# A nanobody against a PIN-family toxin: reading the interface one replacement at a time

The target is a putative toxin component, PIN family, of a toxin-antitoxin system from Candidatus Gottesmanbacteria; the chain used may be only one domain of it. The site poses a mixed chemical problem. Greasy side chains on its helices invite a nonpolar binder surface, but lysines, arginines and acidic residues stand among them, and exposed loop backbone offers hydrogen bonds to any side chain able to make them. A binder must bury the grease without leaving charge unanswered.

Every structure and every binding outcome here comes from a prediction model; none has been measured in an assay.

Target sequence: MVVDTNVLIRALLKPDSSDGLVIRRAVEGKLDLFFSLKLITELKRTLTYKRIRKRAVTNDDVKIFLKTLLTFGNITSITEKINLCRDPDDNELLSIAVSIYKDSPVYLVTADKDLLVLKGKIEKVMIVTPQEFLRLRK

Starting nanobody: QVKLEESGGGLVQAGGSLRLSCAASGRISSSYIMGWFRQTPGKERELVAAILAVDDRTHYADSVKGRFTISRDNAKSTVYLQMNSLKPEDTAVYYCAAYSFLSLLHYWGPGTQVTVSS

Modelled complex:
Amino acid sequence: MVVDTNVLIRALLKPDSSDGLVIRRAVEGKLDLFFSLKLITELKRTLTYKRIRKRAVTNDDVKIFLKTLLTFGNITSITEKINLCRDPDDNELLSIAVSIYKDSPVYLVTADKDLLVLKGKIEKVMIVTPQEFLRLRK
Amino acid sequence: QVKLEESGGGLVQAGGSLRLSCAASGRISSSYIMGWFRQTPGKERELVAAILAVDDRTHYADSVKGRFTISRDNAKSTVYLQMNSLKPEDTAVYYCAAYSFLSLLHYWGPGTQVTVSS
């Protein structure tokens, strides 16, 4: 499973939201979370921005969160690149998803319209919203 | 609310062993990580060992790999740290913790002193 960076940030800020529930249900359902080193680096940079830090999220909260992703998540090398989007970050998410594909479609959980328009167009990747994921993974 | 309480700390000679226990009052979700942190005066807490409750995957700090083993008893909501081949550098207050992948919520025990004499 690959998760949009904004879904991860919202899940941290609002753990009881649908974004937070996506991650909890994935972990409880033993779905492996996959990241690239580039994605983790961008997430770290975004989370250290002062606006995020002032929303009752401490530096210790950020450190624990990132340590958890690095410890129990899966850092993936990009072996296949997708260049279907204008945004390089969207292409990074797609590239992670196709690189981890084996014999069943990889979930890509996002609310980004630029990714959602690609639903059904990439056989290896099941692009879903947080709400769609929660319906599918009851 | 979850409360954590450590036990098993104390004074031990270098090369010796100790077993720490952490009992949780209340239920901890299978999506939580339980672990041990340690702290020396004037320094930040550092992760020693962690276990993911859903499937018992473990992680160890490099400084303790091969010497320390984390385990848990799901039925008793208890996590253990077996510490072997102890060194004076392992001297610290050891804290039990429970935290989720995404948690702004994390729980700490009051800590237990481990002192390793040369």

Residues are numbered sequentially along each chain. In the starting model, the binder's third CDR loop (CDR3) lays Tyr99, Phe101, Leu102 and Leu104 across the target's helices. CDR1 reaches the target's Val27 and Glu28, CDR2 covers its Phe72, and the framework residue Glu44 forms a salt bridge with its Lys63.

## 1. Ser31→Val

The first trial assesses binding for the Ser31→Val variant, and it is predicted to bind less strongly than the incumbent, which stays. Ser31 sits in CDR1, where it packs against the target's Val27 and Glu28. With Val the model finds no pose it trusts, so there are no new contacts to read, and the old ones alone don't explain the loss.

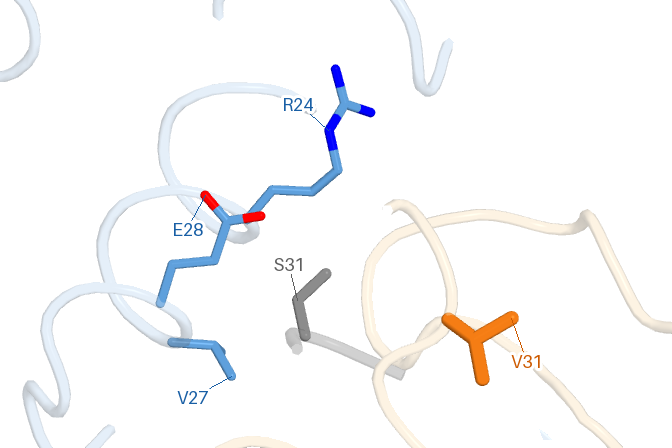
Ser31→Val laid onto the earlier design's pose, near the target's Arg24, Val27 and Glu28; old side chain gray, new one orange, target residues blue. Each close-up shows one of several predicted models, with close polar atoms joined by dashes; the text counts only contacts that most of the models share.

## 2. Ser31→Glu

Were the binder to take on Ser31→Glu, the predicted result would be a loss of binding, so the incumbent is kept. The small, neutral serine touches the target's Val27 and Glu28; the glutamate has no reliably modelled contacts. Placing a negative charge beside the target's Glu28 probably invites repulsion.

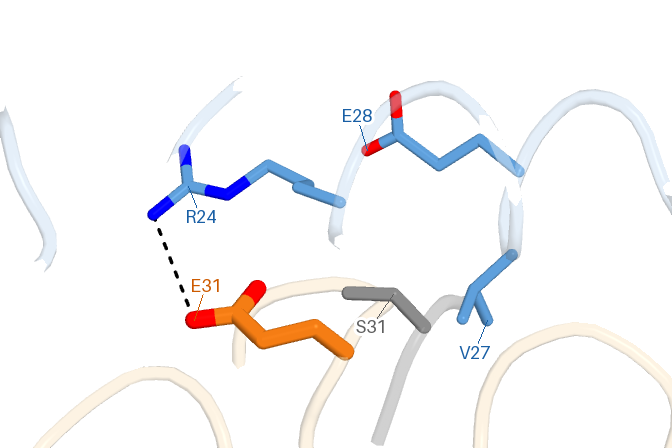
Ser31→Glu near the target's Arg24, Val27 and Glu28.

## 3. Ser31→Gly + Leu104→Met

The binder is changed at two loops, by Ser31→Gly in CDR1 and Leu104→Met in CDR3, and the predicted consequence is impairment. The incumbent remains. Its Ser31 meets the target's Val27 and Glu28, while its Leu104 packs on Leu12, Val57 and Asp61 of the target. The model places neither new residue with confidence, and the trial can't say which replacement does the damage.

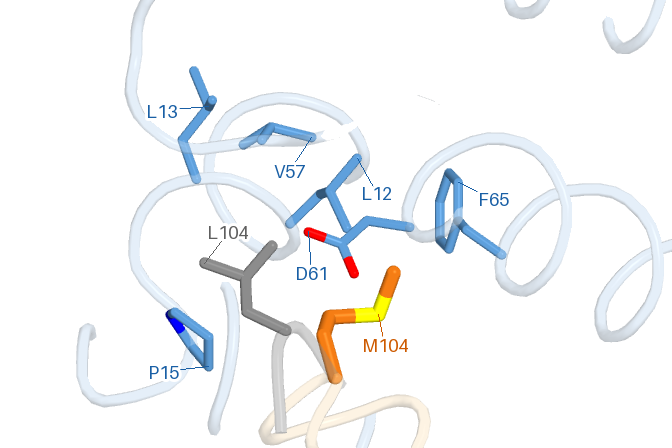
Leu104→Met laid onto the earlier design's pose, near the target's Leu12, Leu13, Pro15, Val57, Asp61 and Phe65.

## 4. Tyr99→Trp

Modelling suggests that, upon Tyr99→Trp, the binder gains affinity for the target, and the variant becomes the incumbent. In CDR3, Tyr99 packs on the target's Ile64. Trp99 keeps that contact and adds a hydrogen bond to the target's Thr68. The likely benefit is a large aromatic surface that still has polar capacity, suited to a spot where a greasy residue and a hydroxyl lie close together.

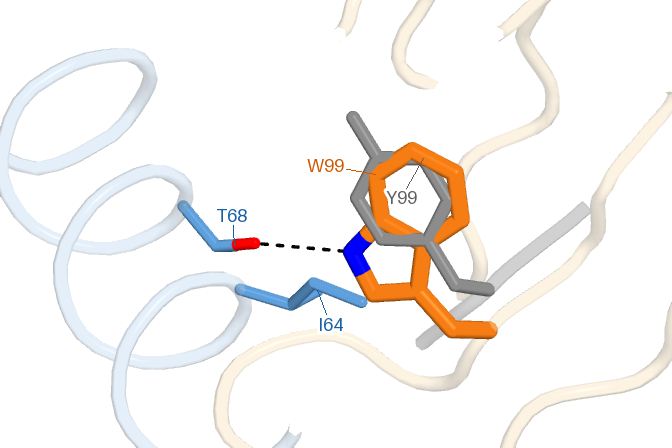
Tyr99→Trp near the target's Ile64 and Thr68.

## 5. Leu102→Ile + Ser103→Phe

Next comes a CDR3 pair, Leu102→Ile with Ser103→Phe. It is predicted to help binding to the target, and it is carried forward. Leu102 packs on the target's Ile23, Phe65 and Leu69; Ile102 keeps Ile23 and turns to Ala11 and Pro15. Ser103 hardly makes contact, whereas Phe103 packs on the target's Asp61 and Ile64. One contact disappears, between the binder's His106 and Ile64. Extra nonpolar burial probably contributes, though the two replacements can't be credited separately.

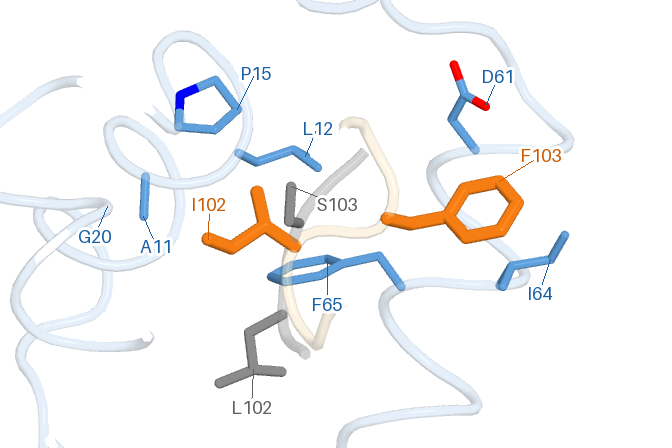
Leu102→Ile and Ser103→Phe near the target's Ala11, Leu12, Pro15, Gly20, Asp61, Ile64 and Phe65.

## 6. Leu104→Arg

Leu104→Arg in the binder, when compared with the incumbent, produces looser predicted binding, and is set aside. Leu104 packs on the target's Leu12, Pro15, Val57 and Asp61. Arg104 retains only Pro15 from that set and makes a hydrogen bond to the backbone of the target's Ala56. The binder's Phe101 also picks up the target's Ile23. The new hydrogen bond apparently doesn't repay the packing given up.

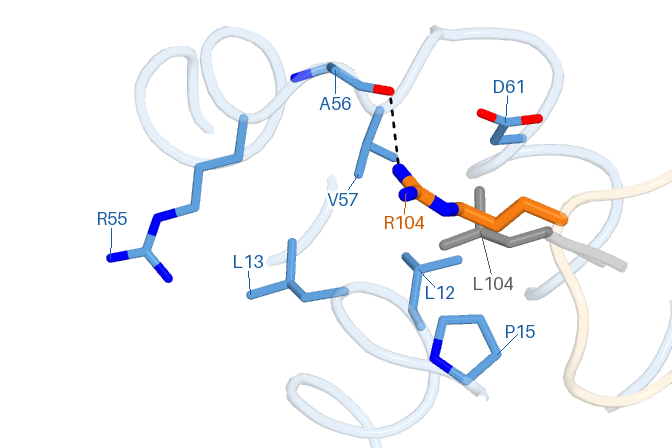
Leu104→Arg near the target's Leu12, Leu13, Pro15, Arg55, Ala56, Val57 and Asp61.

## 7. Phe101→Ile

Binding is now assessed for the Phe101→Ile variant, which is predicted to bind less strongly than the incumbent; the incumbent holds. From CDR3, Phe101 reaches the target's Val27, Leu33, Thr68 and Phe72. Ile101 keeps Thr68 and touches Leu69, but loses the other three. The smaller, non-aromatic side chain probably fills this greasy patch less well.

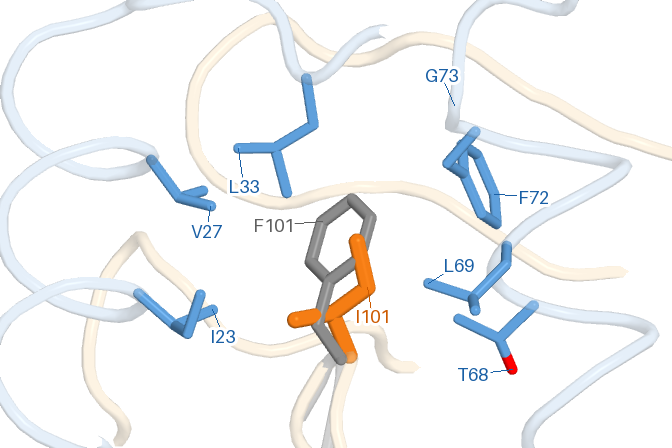
Phe101→Ile near the target's Ile23, Val27, Leu33, Thr68, Leu69, Phe72 and Gly73.

## 8. Arg57→Trp + His59→Trp

Were the binder to take on Arg57→Trp and His59→Trp together, the result would be a large predicted loss of binding. The incumbent is unchanged. Both positions lie in CDR2. Arg57 hydrogen-bonds to the backbone of the target's Phe72 and also packs on that residue, while His59 packs on Thr71. Neither tryptophan is placed reliably. Losing arginine's charged, hydrogen-bonding group may matter, but this pair alone can't separate the two positions.

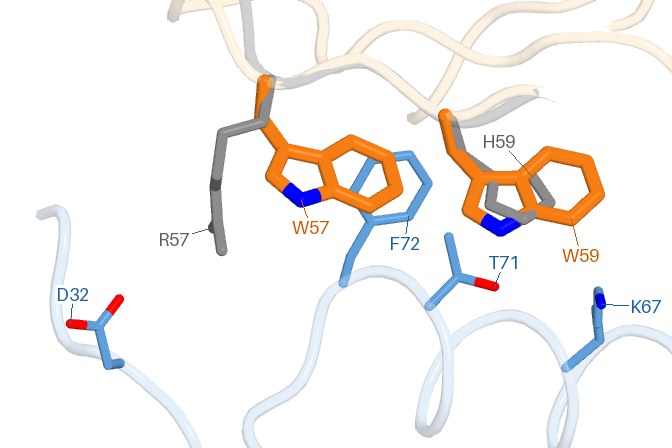
His59→Trp and Arg57→Trp laid onto the earlier design's pose, near the target's Asp32, Lys67, Thr71 and Phe72.

## 9. Arg57→Pro

The binder is changed by Arg57→Pro alone, and what is predicted to follow is severe impairment. The incumbent stays in place. The arginine's hydrogen bond to the backbone of the target's Phe72, and its packing there, have no confidently modelled successor. Proline's side chain has neither charge nor hydrogen-bonding ability, which plausibly accounts for much of the loss.

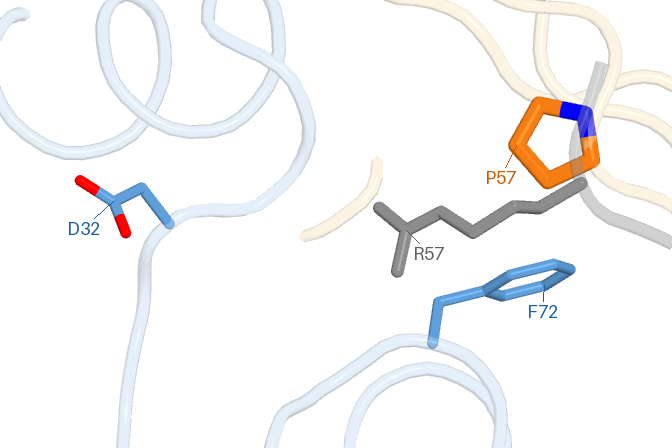
Arg57→Pro near the target's Asp32 and Phe72.

## 10. Ser31→Thr + Ser100→Tyr

Modelling suggests that, upon Ser31→Thr with Ser100→Tyr, the binder loses affinity for the target, so the incumbent is retained. In CDR1, Thr31 keeps serine's contacts with the target's Val27 and Glu28. In CDR3, Ser100 has no steady contact, while Tyr100 packs on the target's Arg24. Elsewhere, the hydrogen bond from the binder's Ser29 to Glu28 is lost. That loss may contribute, but the responsible replacement is unresolved.

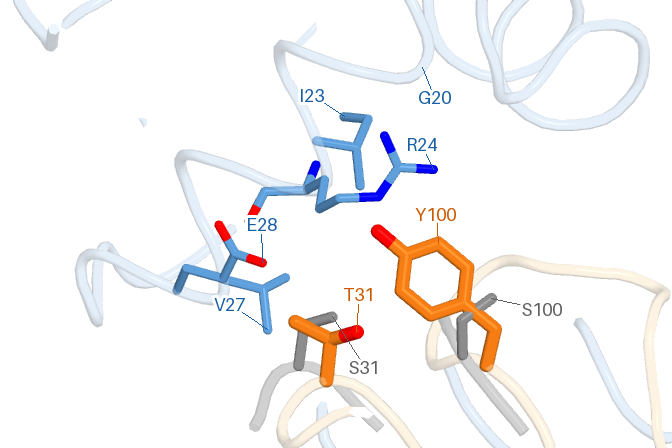
Ser31→Thr and Ser100→Tyr near the target's Gly20, Ile23, Arg24, Val27 and Glu28.

## 11. Ser100→Phe

Consider Ser100→Phe by itself. It is predicted to hurt binding to the target, and the incumbent stands. Ser100, in CDR3, makes no steady contact; Phe100 packs on the target's Arg24. The contact list therefore improves while the predicted binding worsens, and nothing in it explains why. An added contact is not automatically an added benefit.

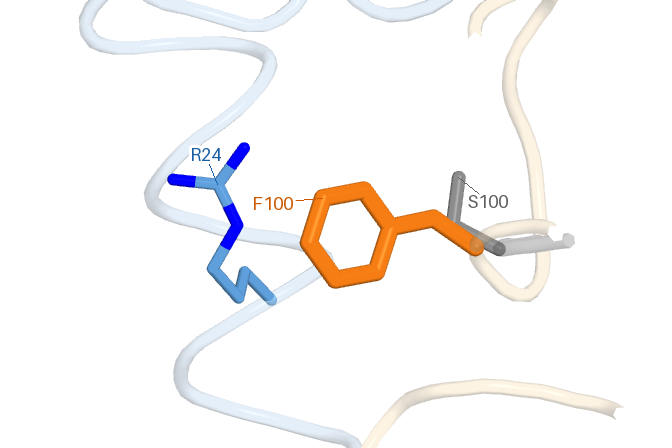
Ser100→Phe near the target's Arg24.

## 12. Ser31→Thr + Arg57→Tyr

Ser31→Thr plus Arg57→Tyr, when compared with the incumbent, produces far looser predicted binding, and goes no further. The incumbent's Ser31 packs on the target's Val27 and Glu28, and its Arg57 holds the backbone of Phe72. The variant's contacts can't be read with confidence. Tyrosine can hydrogen-bond but lacks arginine's positive charge, a possible reason for the drop, although the change at position 31 clouds the comparison.

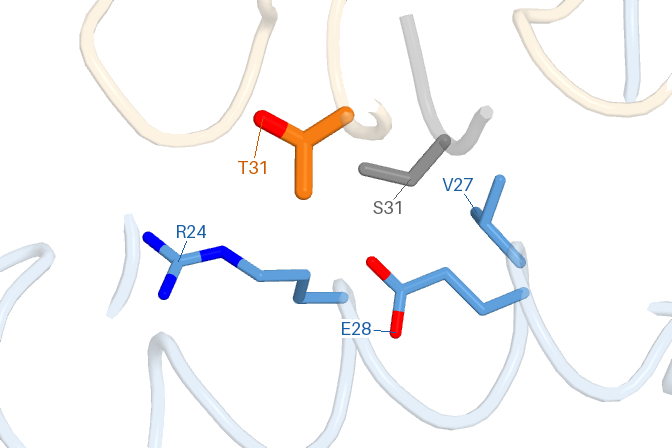
Ser31→Thr near the target's Arg24, Val27 and Glu28.

## 13. Ser100→Thr + Leu105→Pro

Binding is assessed for the variant carrying Ser100→Thr and Leu105→Pro, both in CDR3; it is predicted to bind more strongly than the incumbent and takes its place. Neither original residue makes a steady contact. Thr100 only grazes the target's Thr68, while Pro105 packs on Ile64. The added nonpolar contact probably helps, but the trial doesn't isolate proline's share.

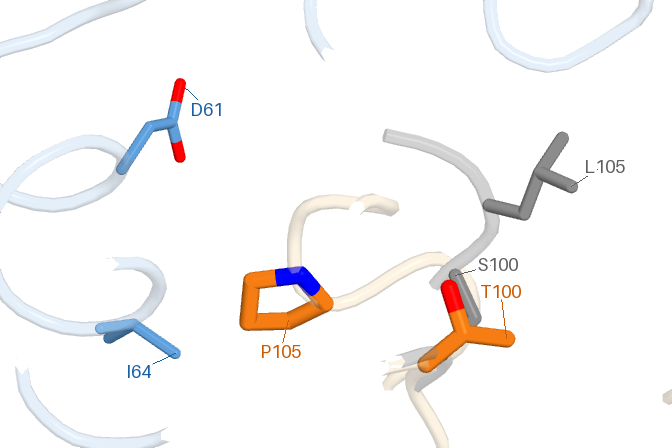
Leu105→Pro and Ser100→Thr, with the old binder laid onto the new pose, near the target's Asp61 and Ile64.

## 14. Phe103→Ser

Were the binder to take on Phe103→Ser, the predicted result would be a loss of binding, and the incumbent is kept. In this background, Phe103 packs on the target's Pro15 and Arg24. Ser103 makes no steady contact at all. The simplest inference is that the small, polar side chain gives up useful packing surface.

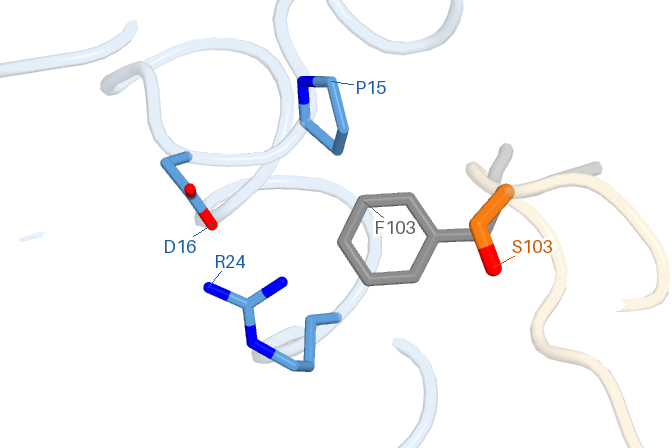
Phe103→Ser near the target's Pro15, Asp16 and Arg24.

## 15. Leu104→Arg

The binder is changed by Leu104→Arg, now beside Thr100 and Pro105, and the predicted consequence is enhancement. This variant becomes the incumbent. Leu104 packs on the target's Leu12 and Asp61. Arg104 keeps Leu12, adds Pro15 and hydrogen-bonds to the backbone of Leu12 and Leu13; the binder's Phe103 also gains Phe65. Arginine probably succeeds here by joining polar bonds to packing. In the earlier background, it bonded to Ala56 instead and was predicted to weaken binding.

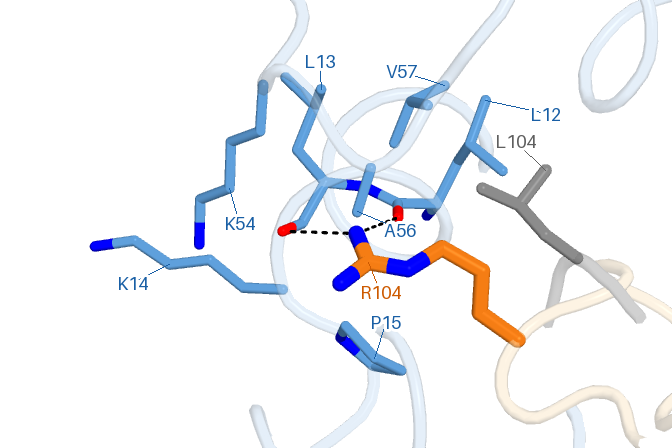
Leu104→Arg near the target's Leu12, Leu13, Lys14, Pro15, Lys54, Ala56 and Val57.

## 16. Ile51→Leu + Leu52→Gln

Modelling suggests that, upon Ile51→Leu with Leu52→Gln, the binder roughly retains its affinity for the target; the incumbent stays. Both residues belong to CDR2. Position 51 only grazes the target's Phe72 before and after, and Gln52 still packs on Phe72 as Leu52 does. The binder's Phe101 gains Phe35 and Gly73, while its Ser31 loses Val27. Preserved contact with Phe72 may explain the small net change.

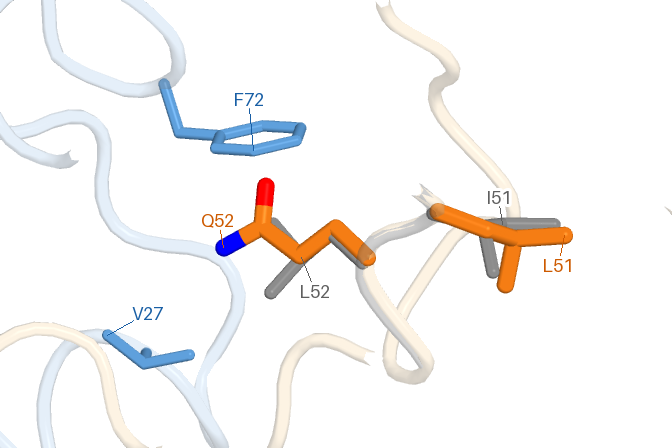
Leu52→Gln and Ile51→Leu near the target's Val27 and Phe72.

## 17. Phe103→Ser

Phe103→Ser returns, this time beside Arg104. It is predicted to leave binding to the target about the same, and the incumbent is retained. Phe103 packs on the target's Asp61, Ile64 and Phe65. Ser103 keeps the last two and hydrogen-bonds to the backbone of Asp61. Small contact gains by the binder's Ile33, Trp99 and Arg104 accompany the loss of Trp108's contact with Ile64. Here the polar bond may offset the lost aromatic surface.

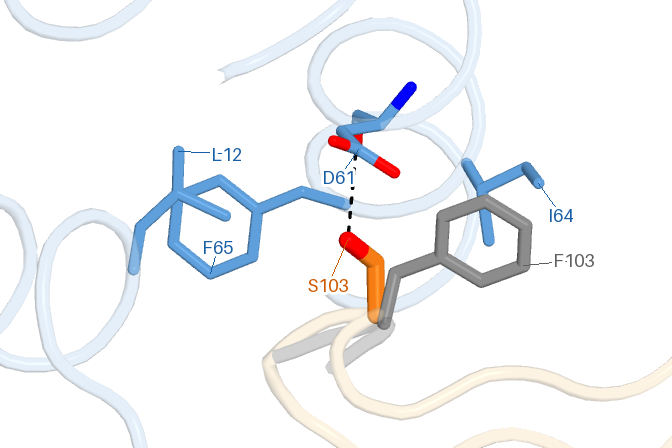
Phe103→Ser near the target's Leu12, Asp61, Ile64 and Phe65.

## 18. Ser29→Tyr + Arg104→Ile

Ser29→Tyr plus Arg104→Ile, when compared with the incumbent, produces far looser predicted binding and is not adopted. Tyr29, in CDR1, trades a faint touch on the target's Glu28 for packing on Arg24. Ile104 packs on Leu12 and Asp61 but loses arginine's bonds to the backbone of Leu12 and Leu13. The pose shifts, costing Leu47 its contact with the target's Lys67 and Ile102 its contacts with Ala11 and Pro15. An isoleucine side chain can't replace those hydrogen bonds, though the tyrosine may share the blame.

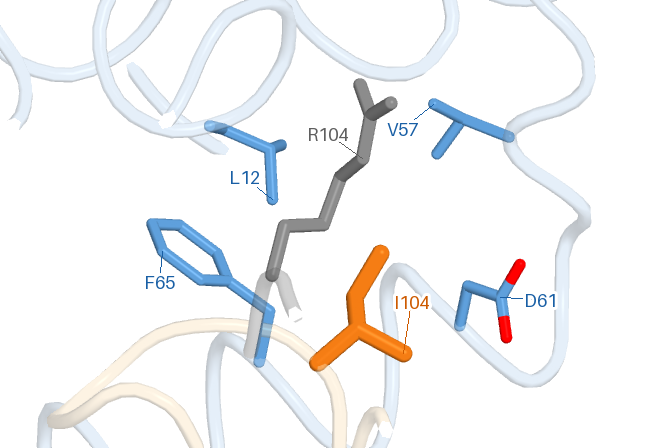
Arg104→Ile, with the old binder laid onto the new pose, near the target's Leu12, Val57, Asp61 and Phe65.

## The final design

The best design overall is the incumbent from the second Leu104→Arg trial. It carries Tyr99→Trp, Ser100→Thr, Leu102→Ile, Ser103→Phe, Leu104→Arg and Leu105→Pro, and is predicted to bind far better than the start.

Final nanobody: QVKLEESGGGLVQAGGSLRLSCAASGRISSSYIMGWFRQTPGKERELVAAILAVDDRTHYADSVKGRFTISRDNAKSTVYLQMNSLKPEDTAVYYCAAWTFIFRPHYWGPGTQVTVSS

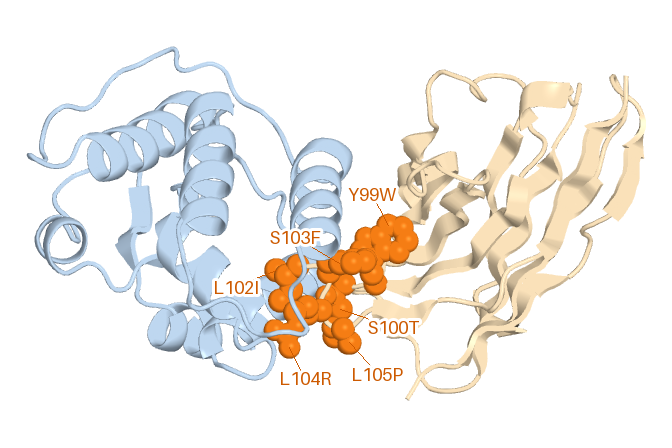
The whole final complex, with the target pale blue, the binder pale orange and the side chains that differ from the start shown as orange spheres.

## What this target wants from a binder

The predictions favor a CDR3 that is mostly nonpolar but polar where it meets backbone. Position 99 favors tryptophan over tyrosine, and position 101 favors phenylalanine over isoleucine. Isoleucine at 102 suits the pocket formed by the target's Ala11, Pro15, Ile23 and Phe65, though it was tested only alongside Phe103. Position 103 depends on its neighbors: phenylalanine is favored before Arg104 arrives, and serine is about as good afterward. Arginine at 104 is also conditional, favored only in the background with Thr100 and Pro105, whose own contributions remain unseparated.

In CDR2, keep Arg57 for the backbone of the target's Phe72; every replacement there accompanies a large predicted loss, and proline does so alone. Position 52 seems to need contact with Phe72 more than a strictly nonpolar side chain. In CDR1, keep Ser31: valine and glutamate each weaken predicted binding alone, while glycine and threonine fail only in combinations. Avoid a bulky aromatic at position 100, even though it can reach the target's Arg24; phenylalanine alone is unfavorable there. Retaining Glu44 opposite the target's Lys63 is sensible, but untested.